The target is primosomal replication protein N, possibly a single domain of it: MNRLELVACIAERDALRYTPAGIPIVAVKLQHESEQSEAGMQRQVFLDISAIAAGTIAGRLNGAELGKPYRFSGFLARKNRNSKSLVLHIVDFD

The starting binder is a nanobody, numbered sequentially along its chain: QVQLQESGGGLVQAGGSLRLSCAASGNTSDLYLMGWYRQAPGKEREFVAAIYKSGRSFYADSVKGRFTISRDNAKNTVYLQMNSLKPEDTAVYYCASGNPTYWGQGTQVTVSS

The site combines target strand residues, including Val7, Cys9, Gln31 to Glu35 and Asp48, with a loop from Glu65 to Pro69. The nanobody meets it with all three CDRs and framework Phe47. Structures and substitution effects alike come from computational prediction, and none is measured.

## Variant 1: positions 32 and 50

Glycine in place of Tyr32, with glutamate in place of Ala50, is predicted to be very harmful. No reliable pose emerges. In CDR1, Tyr32 lies along target Glu33 to Glu35 and hydrogen-bonds to Gln44, while Ala50 in CDR2 rests against target Pro69. Removing the ring or putting a charge beside the proline could each be responsible.

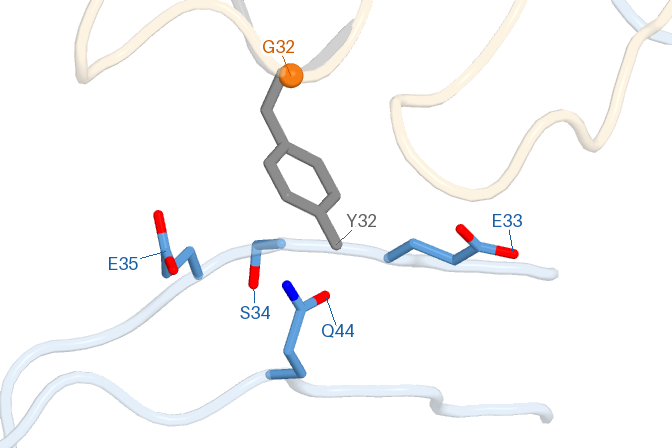
Glycine in place of Tyr32, overlaid on the earlier pose near target Glu33, Ser34, Glu35 and Gln44, with the old side chain gray, the new orange and the target blue. These views use one predicted model apiece and draw its polar contacts as dashes; a bond that most other predictions lack is treated as absent in the text.

## Variant 2: positions 52 and 99

Phenylalanine in place of Tyr52 and isoleucine in place of Asn99 are expected to enhance affinity greatly, and this becomes the incumbent. Position 52 gives up a hydrogen bond to the target's Gln31 backbone but now packs against Cys9 and Gln31 as well as His32 and Glu33. In CDR3, Ile99 keeps target Val7 and exchanges Tyr70 for Arg71. Both substitutions remove polar groups, which may suit these surfaces, but their contributions cannot be separated.

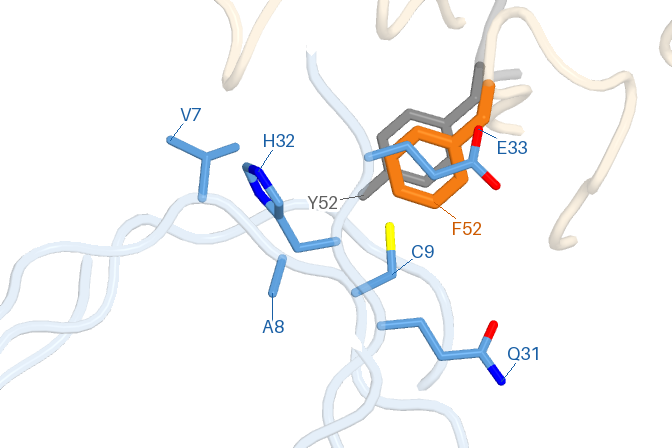
Phenylalanine in place of Tyr52, near target Cys9, Gln31, His32 and Glu33.

## Variant 3: positions 54 and 56

With lysine in place of Ser54 and tyrosine in place of Arg56, predicted binding is severely impaired. The incumbent's Ser54 hydrogen-bonds to target Glu33, while Arg56 bonds to Gln31 and forms salt bridges with Glu33 and Asp48. The variant has no dependable pose, suggesting that a nearby lysine cannot stand in for this CDR2 network.

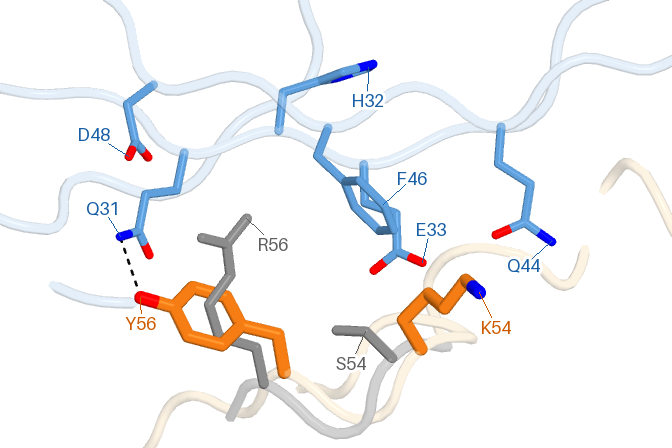
Tyrosine in place of Arg56 and lysine in place of Ser54, near target Gln31, Glu33 and Asp48.

## Variant 4: positions 33, 54 and 56

Phenylalanine in place of Leu33, glutamine in place of Ser54 and lysine in place of Arg56 are together predicted to be very harmful. Docking is again uncertain. Lysine keeps the charge but lacks arginine's branched array of hydrogen-bond donors. The larger residues could also crowd target Pro69, which Leu33 contacts, and Glu33.

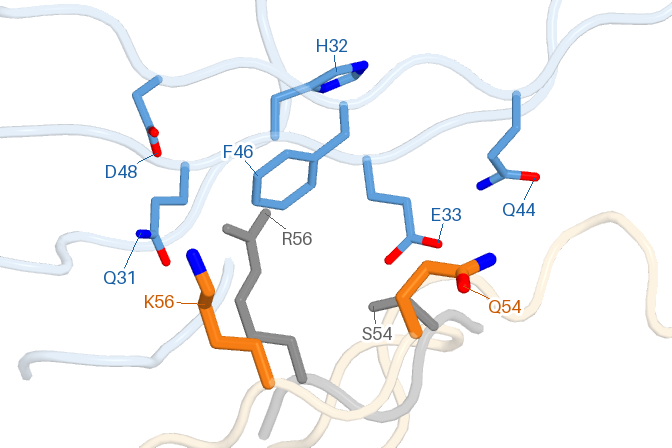
Lysine in place of Arg56 and glutamine in place of Ser54, near target Gln31, Glu33 and Asp48.

## Variant 5: position 53

Phenylalanine in place of Lys53 is predicted to improve binding and joins the incumbent. Lysine only grazes target Glu33, and the ring only grazes Glu33 and Gln44. The benefit may be indirect, since the neighboring binder Ser54 gains a backbone hydrogen bond to Glu33.

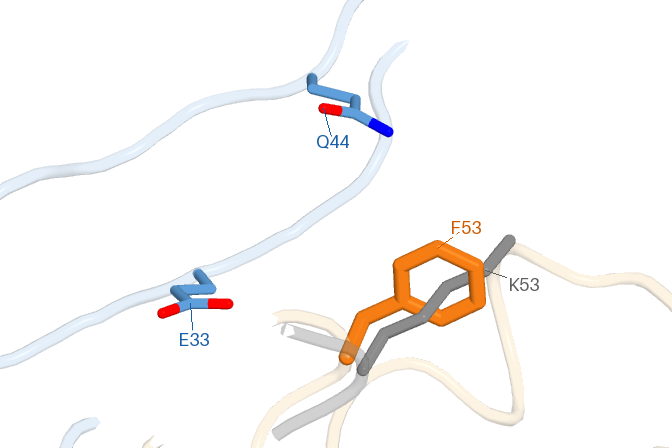
Phenylalanine in place of Lys53, near target Glu33 and Gln44.

## Variant 6: position 52

Lysine in place of Phe52 is expected to reduce affinity sharply. The ring's packing on target Cys9 and Gln31 to Glu33 gives way to an uncertain pose. Although Glu33 is acidic, this spot seems to need a flat nonpolar group more than a positive charge.

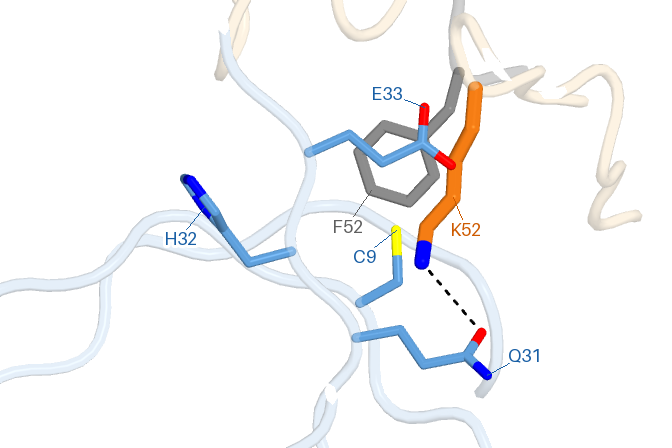
Lysine in place of Phe52, near target Cys9, Gln31, His32 and Glu33.

## Variant 7: positions 52, 54 and 56

A large predicted loss of affinity follows from histidine in place of Phe52, tyrosine in place of Ser54 and serine in place of Arg56. No convincing pose remains. All three original residues engage target Glu33, so this alters packing, hydrogen bonding and charge pairing around it at once.

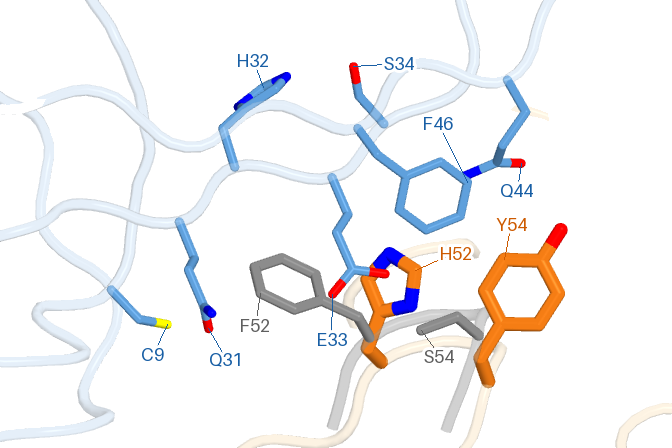
Tyrosine in place of Ser54 and histidine in place of Phe52, near target Cys9, Gln31, Glu33 and Phe46.

## Variant 8: positions 33 and 59

Glycine in place of Leu33, alongside phenylalanine in place of Tyr59, is predicted to impair binding badly. The complex cannot be placed with confidence. Tyr59 only brushes target Leu66, so losing leucine's cover over target Pro69 is the likelier cause, though it is not tested alone.

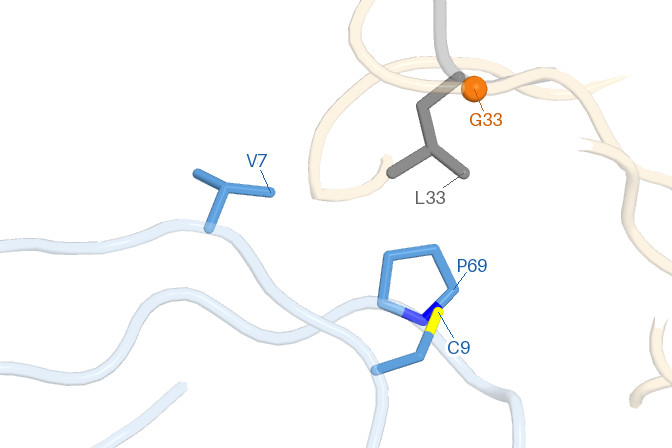
Glycine in place of Leu33, near target Val7, Cys9 and Pro69.

## Variant 9: positions 53 and 58

Lysine in place of Phe53 and serine in place of Phe58 are predicted to be harmful. Lys53 forms a salt bridge with target Glu35, and Ser58 hydrogen-bonds to the target's Gly67 backbone. These apparently fail to repay the loss of Phe58's packing on target Cys9, Ala11 and Gln31. Binder Phe52 also loses Gln31, and Ser54 its backbone bond to Glu33.

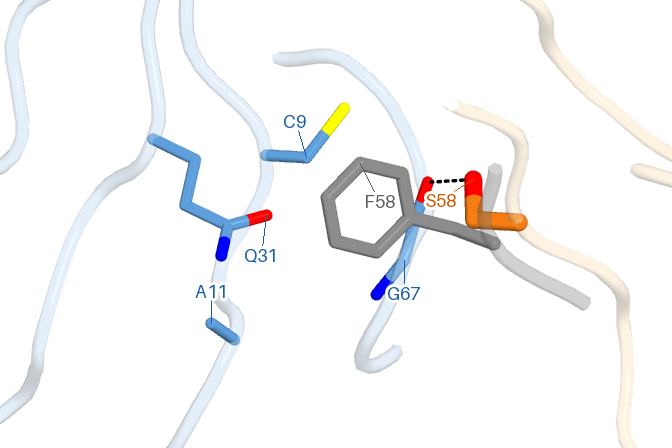
Serine in place of Phe58, near target Cys9, Ala11, Gln31 and Gly67.

## Variant 10: positions 29, 50 and 98

Tyrosine in place of Ser29, histidine in place of Ala50 and phenylalanine in place of Gly98 are expected to reduce affinity greatly. Ser29 skims target Glu35, while Ala50 and Gly98 lie by target Pro69. Three rings may be more than these spaces can hold, but there is no trustworthy pose to show a clash.

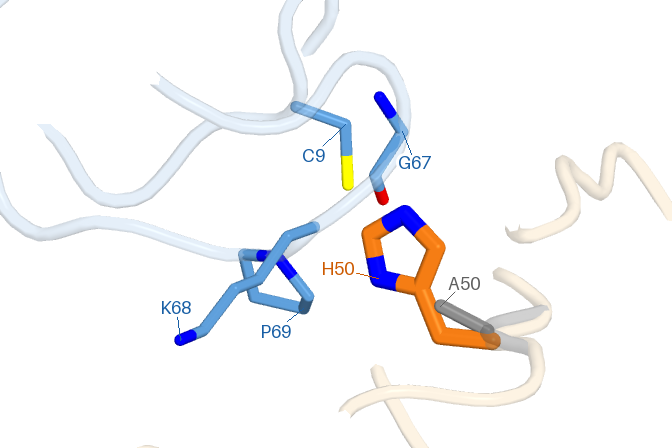
Histidine in place of Ala50, overlaid on the earlier pose near target Cys9, Gly67, Lys68 and Pro69.

## Variant 11: positions 32 and 58

The prediction for alanine in place of Tyr32 and isoleucine in place of Phe58 is severely impaired binding. The pose becomes unreliable. Alanine cannot span target Glu33 to Glu35 as tyrosine does, and branched isoleucine may fit poorly where a flat ring covers target Cys9, Ala11, Gln31 and Gly67.

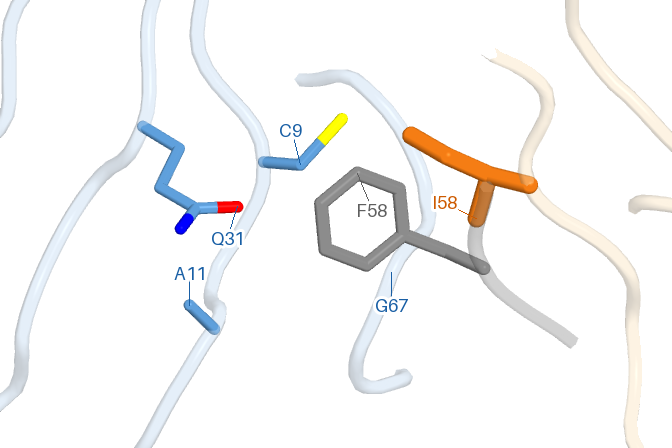
Isoleucine in place of Phe58, near target Cys9, Ala11, Gln31 and Gly67.

## Variant 12: position 52

Glutamine in place of Phe52 is predicted to be very harmful. It hydrogen-bonds to the target's Gln31 backbone, as the original tyrosine does, and binder Phe53 gains a backbone bond to Glu33. Yet packing on target Cys9, Gln31 and His32 disappears, suggesting that the ring's fit matters more than these bonds.

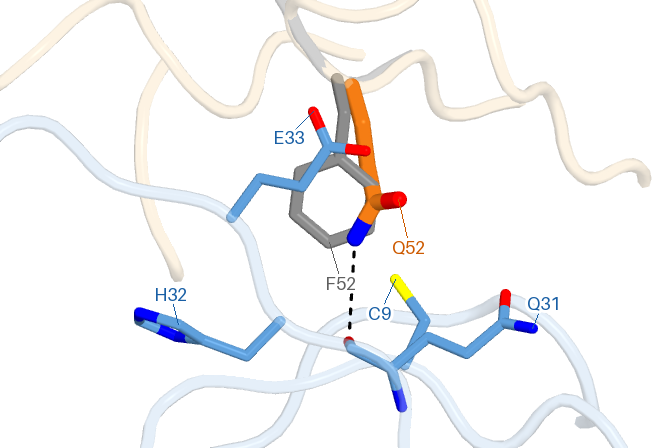
Glutamine in place of Phe52, near target Cys9, Gln31, His32 and Glu33.

## Variant 13: positions 32 and 100

Glutamine in place of Tyr32, with glycine in place of Pro100, is expected to reduce affinity substantially. Gln32 retains target Ser34 and Glu35 but loses Glu33 and Gln44. Neither residue at 100 makes steady contact, though glycine could loosen CDR3, where Ile99 leaves target Val7 for Pro69 and Tyr70. Binder Phe52 also loses target Gln31, and Ser54 its backbone bond to Glu33.

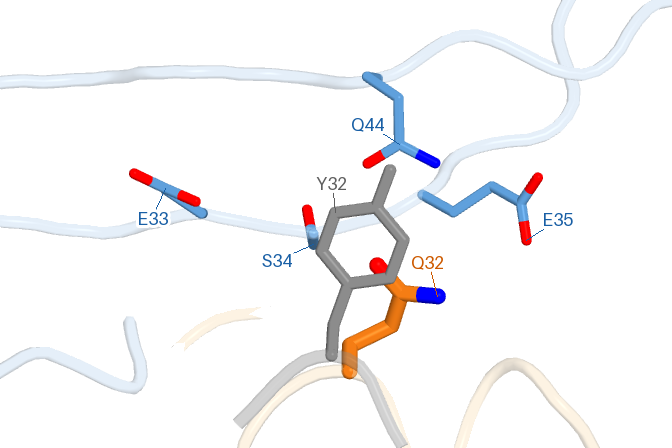
Glutamine in place of Tyr32, near target Glu33, Ser34, Glu35 and Gln44.

## Variant 14: positions 28, 32 and 99

Serine in place of Thr28, valine in place of Tyr32 and alanine in place of Ile99 are predicted to be helpful, and all three enter the incumbent. Val32 keeps target Glu33 and Ser34 while releasing Glu35 and Gln44. Ser28, where threonine made only glancing contact, now hydrogen-bonds to Glu35, as does the binder's Ser29 backbone. Ala99 holds target Val7 without Arg71. Smaller side chains may let CDR1 settle against Glu35, and neither tyrosine nor isoleucine appears indispensable.

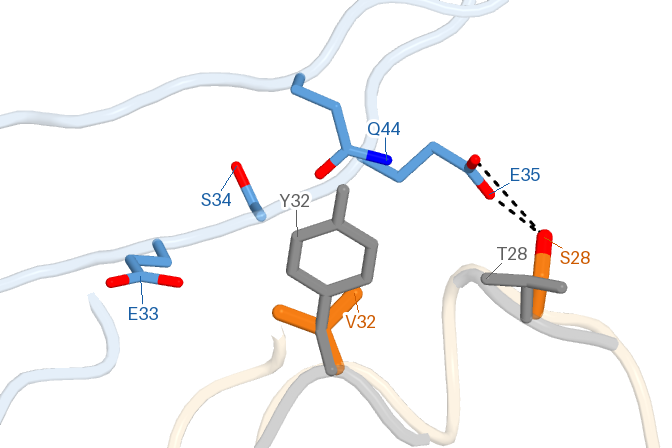
Valine in place of Tyr32 and serine in place of Thr28, near target Glu33, Ser34, Glu35 and Gln44.

## Variant 15: position 58

Histidine in place of Phe58 is predicted to be harmless but brings no clear gain, so phenylalanine stays. The imidazole still covers target Cys9, Ala11 and Gly67, and hydrogen-bonds to Gln31. A flat ring seems to be what counts here.

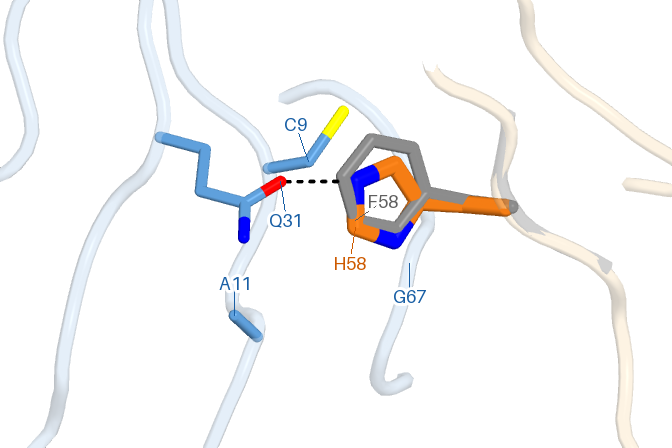
Histidine in place of Phe58, near target Cys9, Ala11, Gln31 and Gly67.

## Variant 16: positions 33, 58 and 99

Methionine in place of Leu33, asparagine in place of Phe58 and glutamate in place of Ala99 are predicted to impair binding. Met33 preserves contact with target Pro69, and Glu99 keeps Val7 while adding a salt bridge to Arg71. Asn58, however, reaches only target Gly67, and binder Arg56 loses its hydrogen bond to Gln31. The missing ring is a plausible cause.

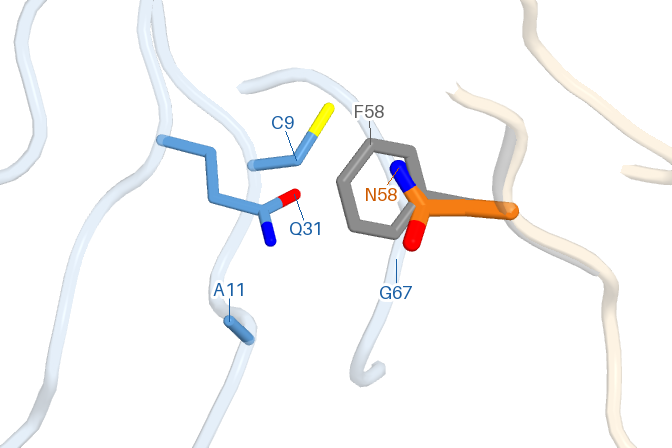
Asparagine in place of Phe58, near target Cys9, Ala11, Gln31 and Gly67.

## Variant 17: position 29

Leucine in place of Ser29 is expected to reduce affinity. The backbone hydrogen bond to target Glu35 becomes simple packing, probably a poor trade beside a carboxylate, even though binder Ala99 gains contact with target Pro69.

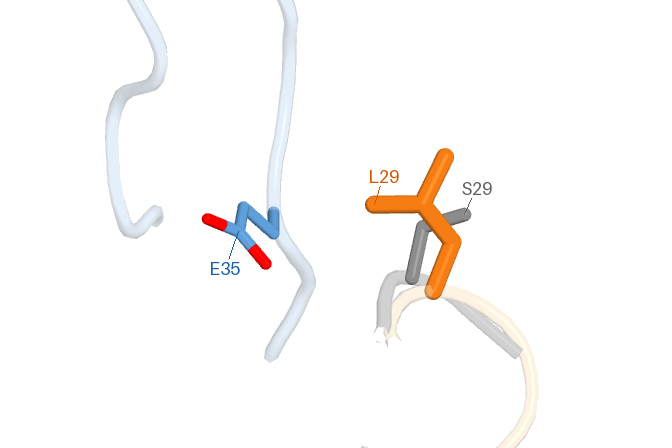
Leucine in place of Ser29, near target Glu35.

## Variant 18: positions 54 and 58

Histidine in place of Ser54 and asparagine in place of Phe58 are predicted to be harmful. His54 lies against target Gln44 and Phe46 but forfeits serine's hydrogen bonds to Glu33. Asn58 again touches only target Gly67, and binder Arg56 again loses its bond to Gln31, hinting that the ring helps position the arginine.

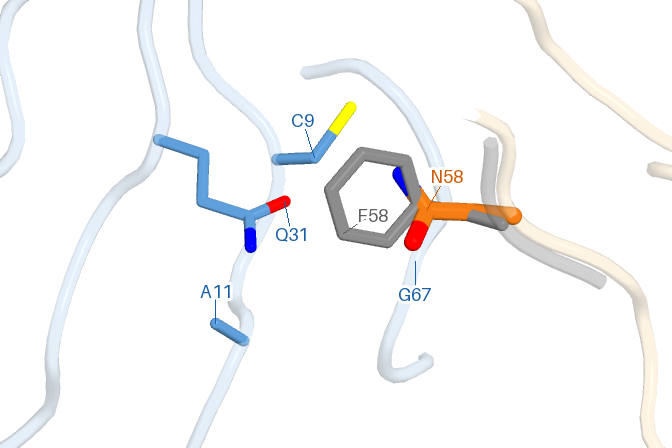
Asparagine in place of Phe58, near target Cys9, Ala11, Gln31 and Gly67.

## Variant 19: position 54

On its own, histidine in place of Ser54 is predicted to impair binding severely. It again packs on target Gln44 and Phe46 without bonding to Glu33, which supports a need for serine's compact hydrogen-bonding geometry. The contacts do not explain why it fares worse alone than with Asn58.

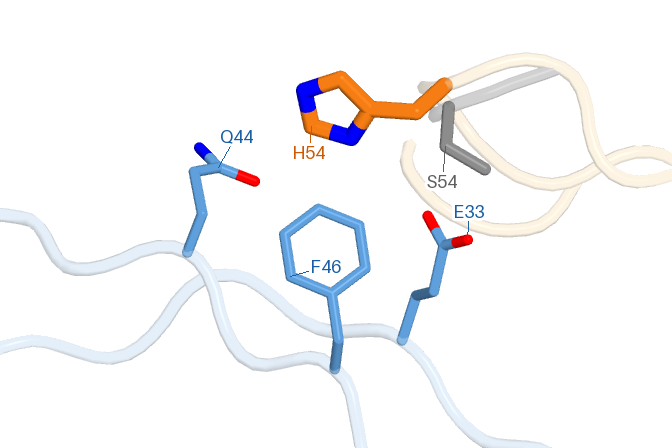
Histidine in place of Ser54, near target Glu33, Gln44 and Phe46.

## What the target wants

The best design is variant 14, which has a confidently modelled interface and is predicted to bind far better than the start: QVQLQESGGGLVQAGGSLRLSCAASGNSSDLVLMGWYRQAPGKEREFVAAIFFSGRSFYADSVKGRFTISRDNAKNTVYLQMNSLKPEDTAVYYCASGAPTYWGQGTQVTVSS

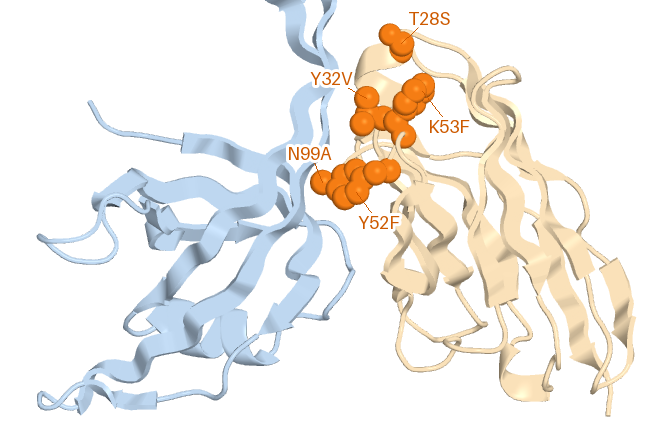
The final complex, with the target pale blue, the binder pale orange and side chains that differ from the start as orange spheres.

The predictions favor an interface centered on CDR2. Phenylalanine at 52 covers target Cys9 and Gln31 to Glu33, and a flat ring at 58, phenylalanine or histidine, covers Cys9, Ala11 and Gly67. Ser54 hydrogen-bonds to target Glu33, with phenylalanine preferred to lysine beside it at 53. Arg56 links target Gln31, Glu33 and Asp48, although it is never replaced alone.

Around this core, the favored design has serines at 28 and 29 bonding to target Glu35, valine at 32 against Glu33 and Ser34, and alanine at 99 on Val7. Binder Leu33, Ala50 and the untested Phe47 provide nonpolar contact with target Pro69.

The predictions argue against lysine or glutamine at 52, bulk at 29 or 54 and, less directly, larger residues at 50 or loss of the ring at 58. They also discourage giving up ring packing for a new hydrogen bond or salt bridge.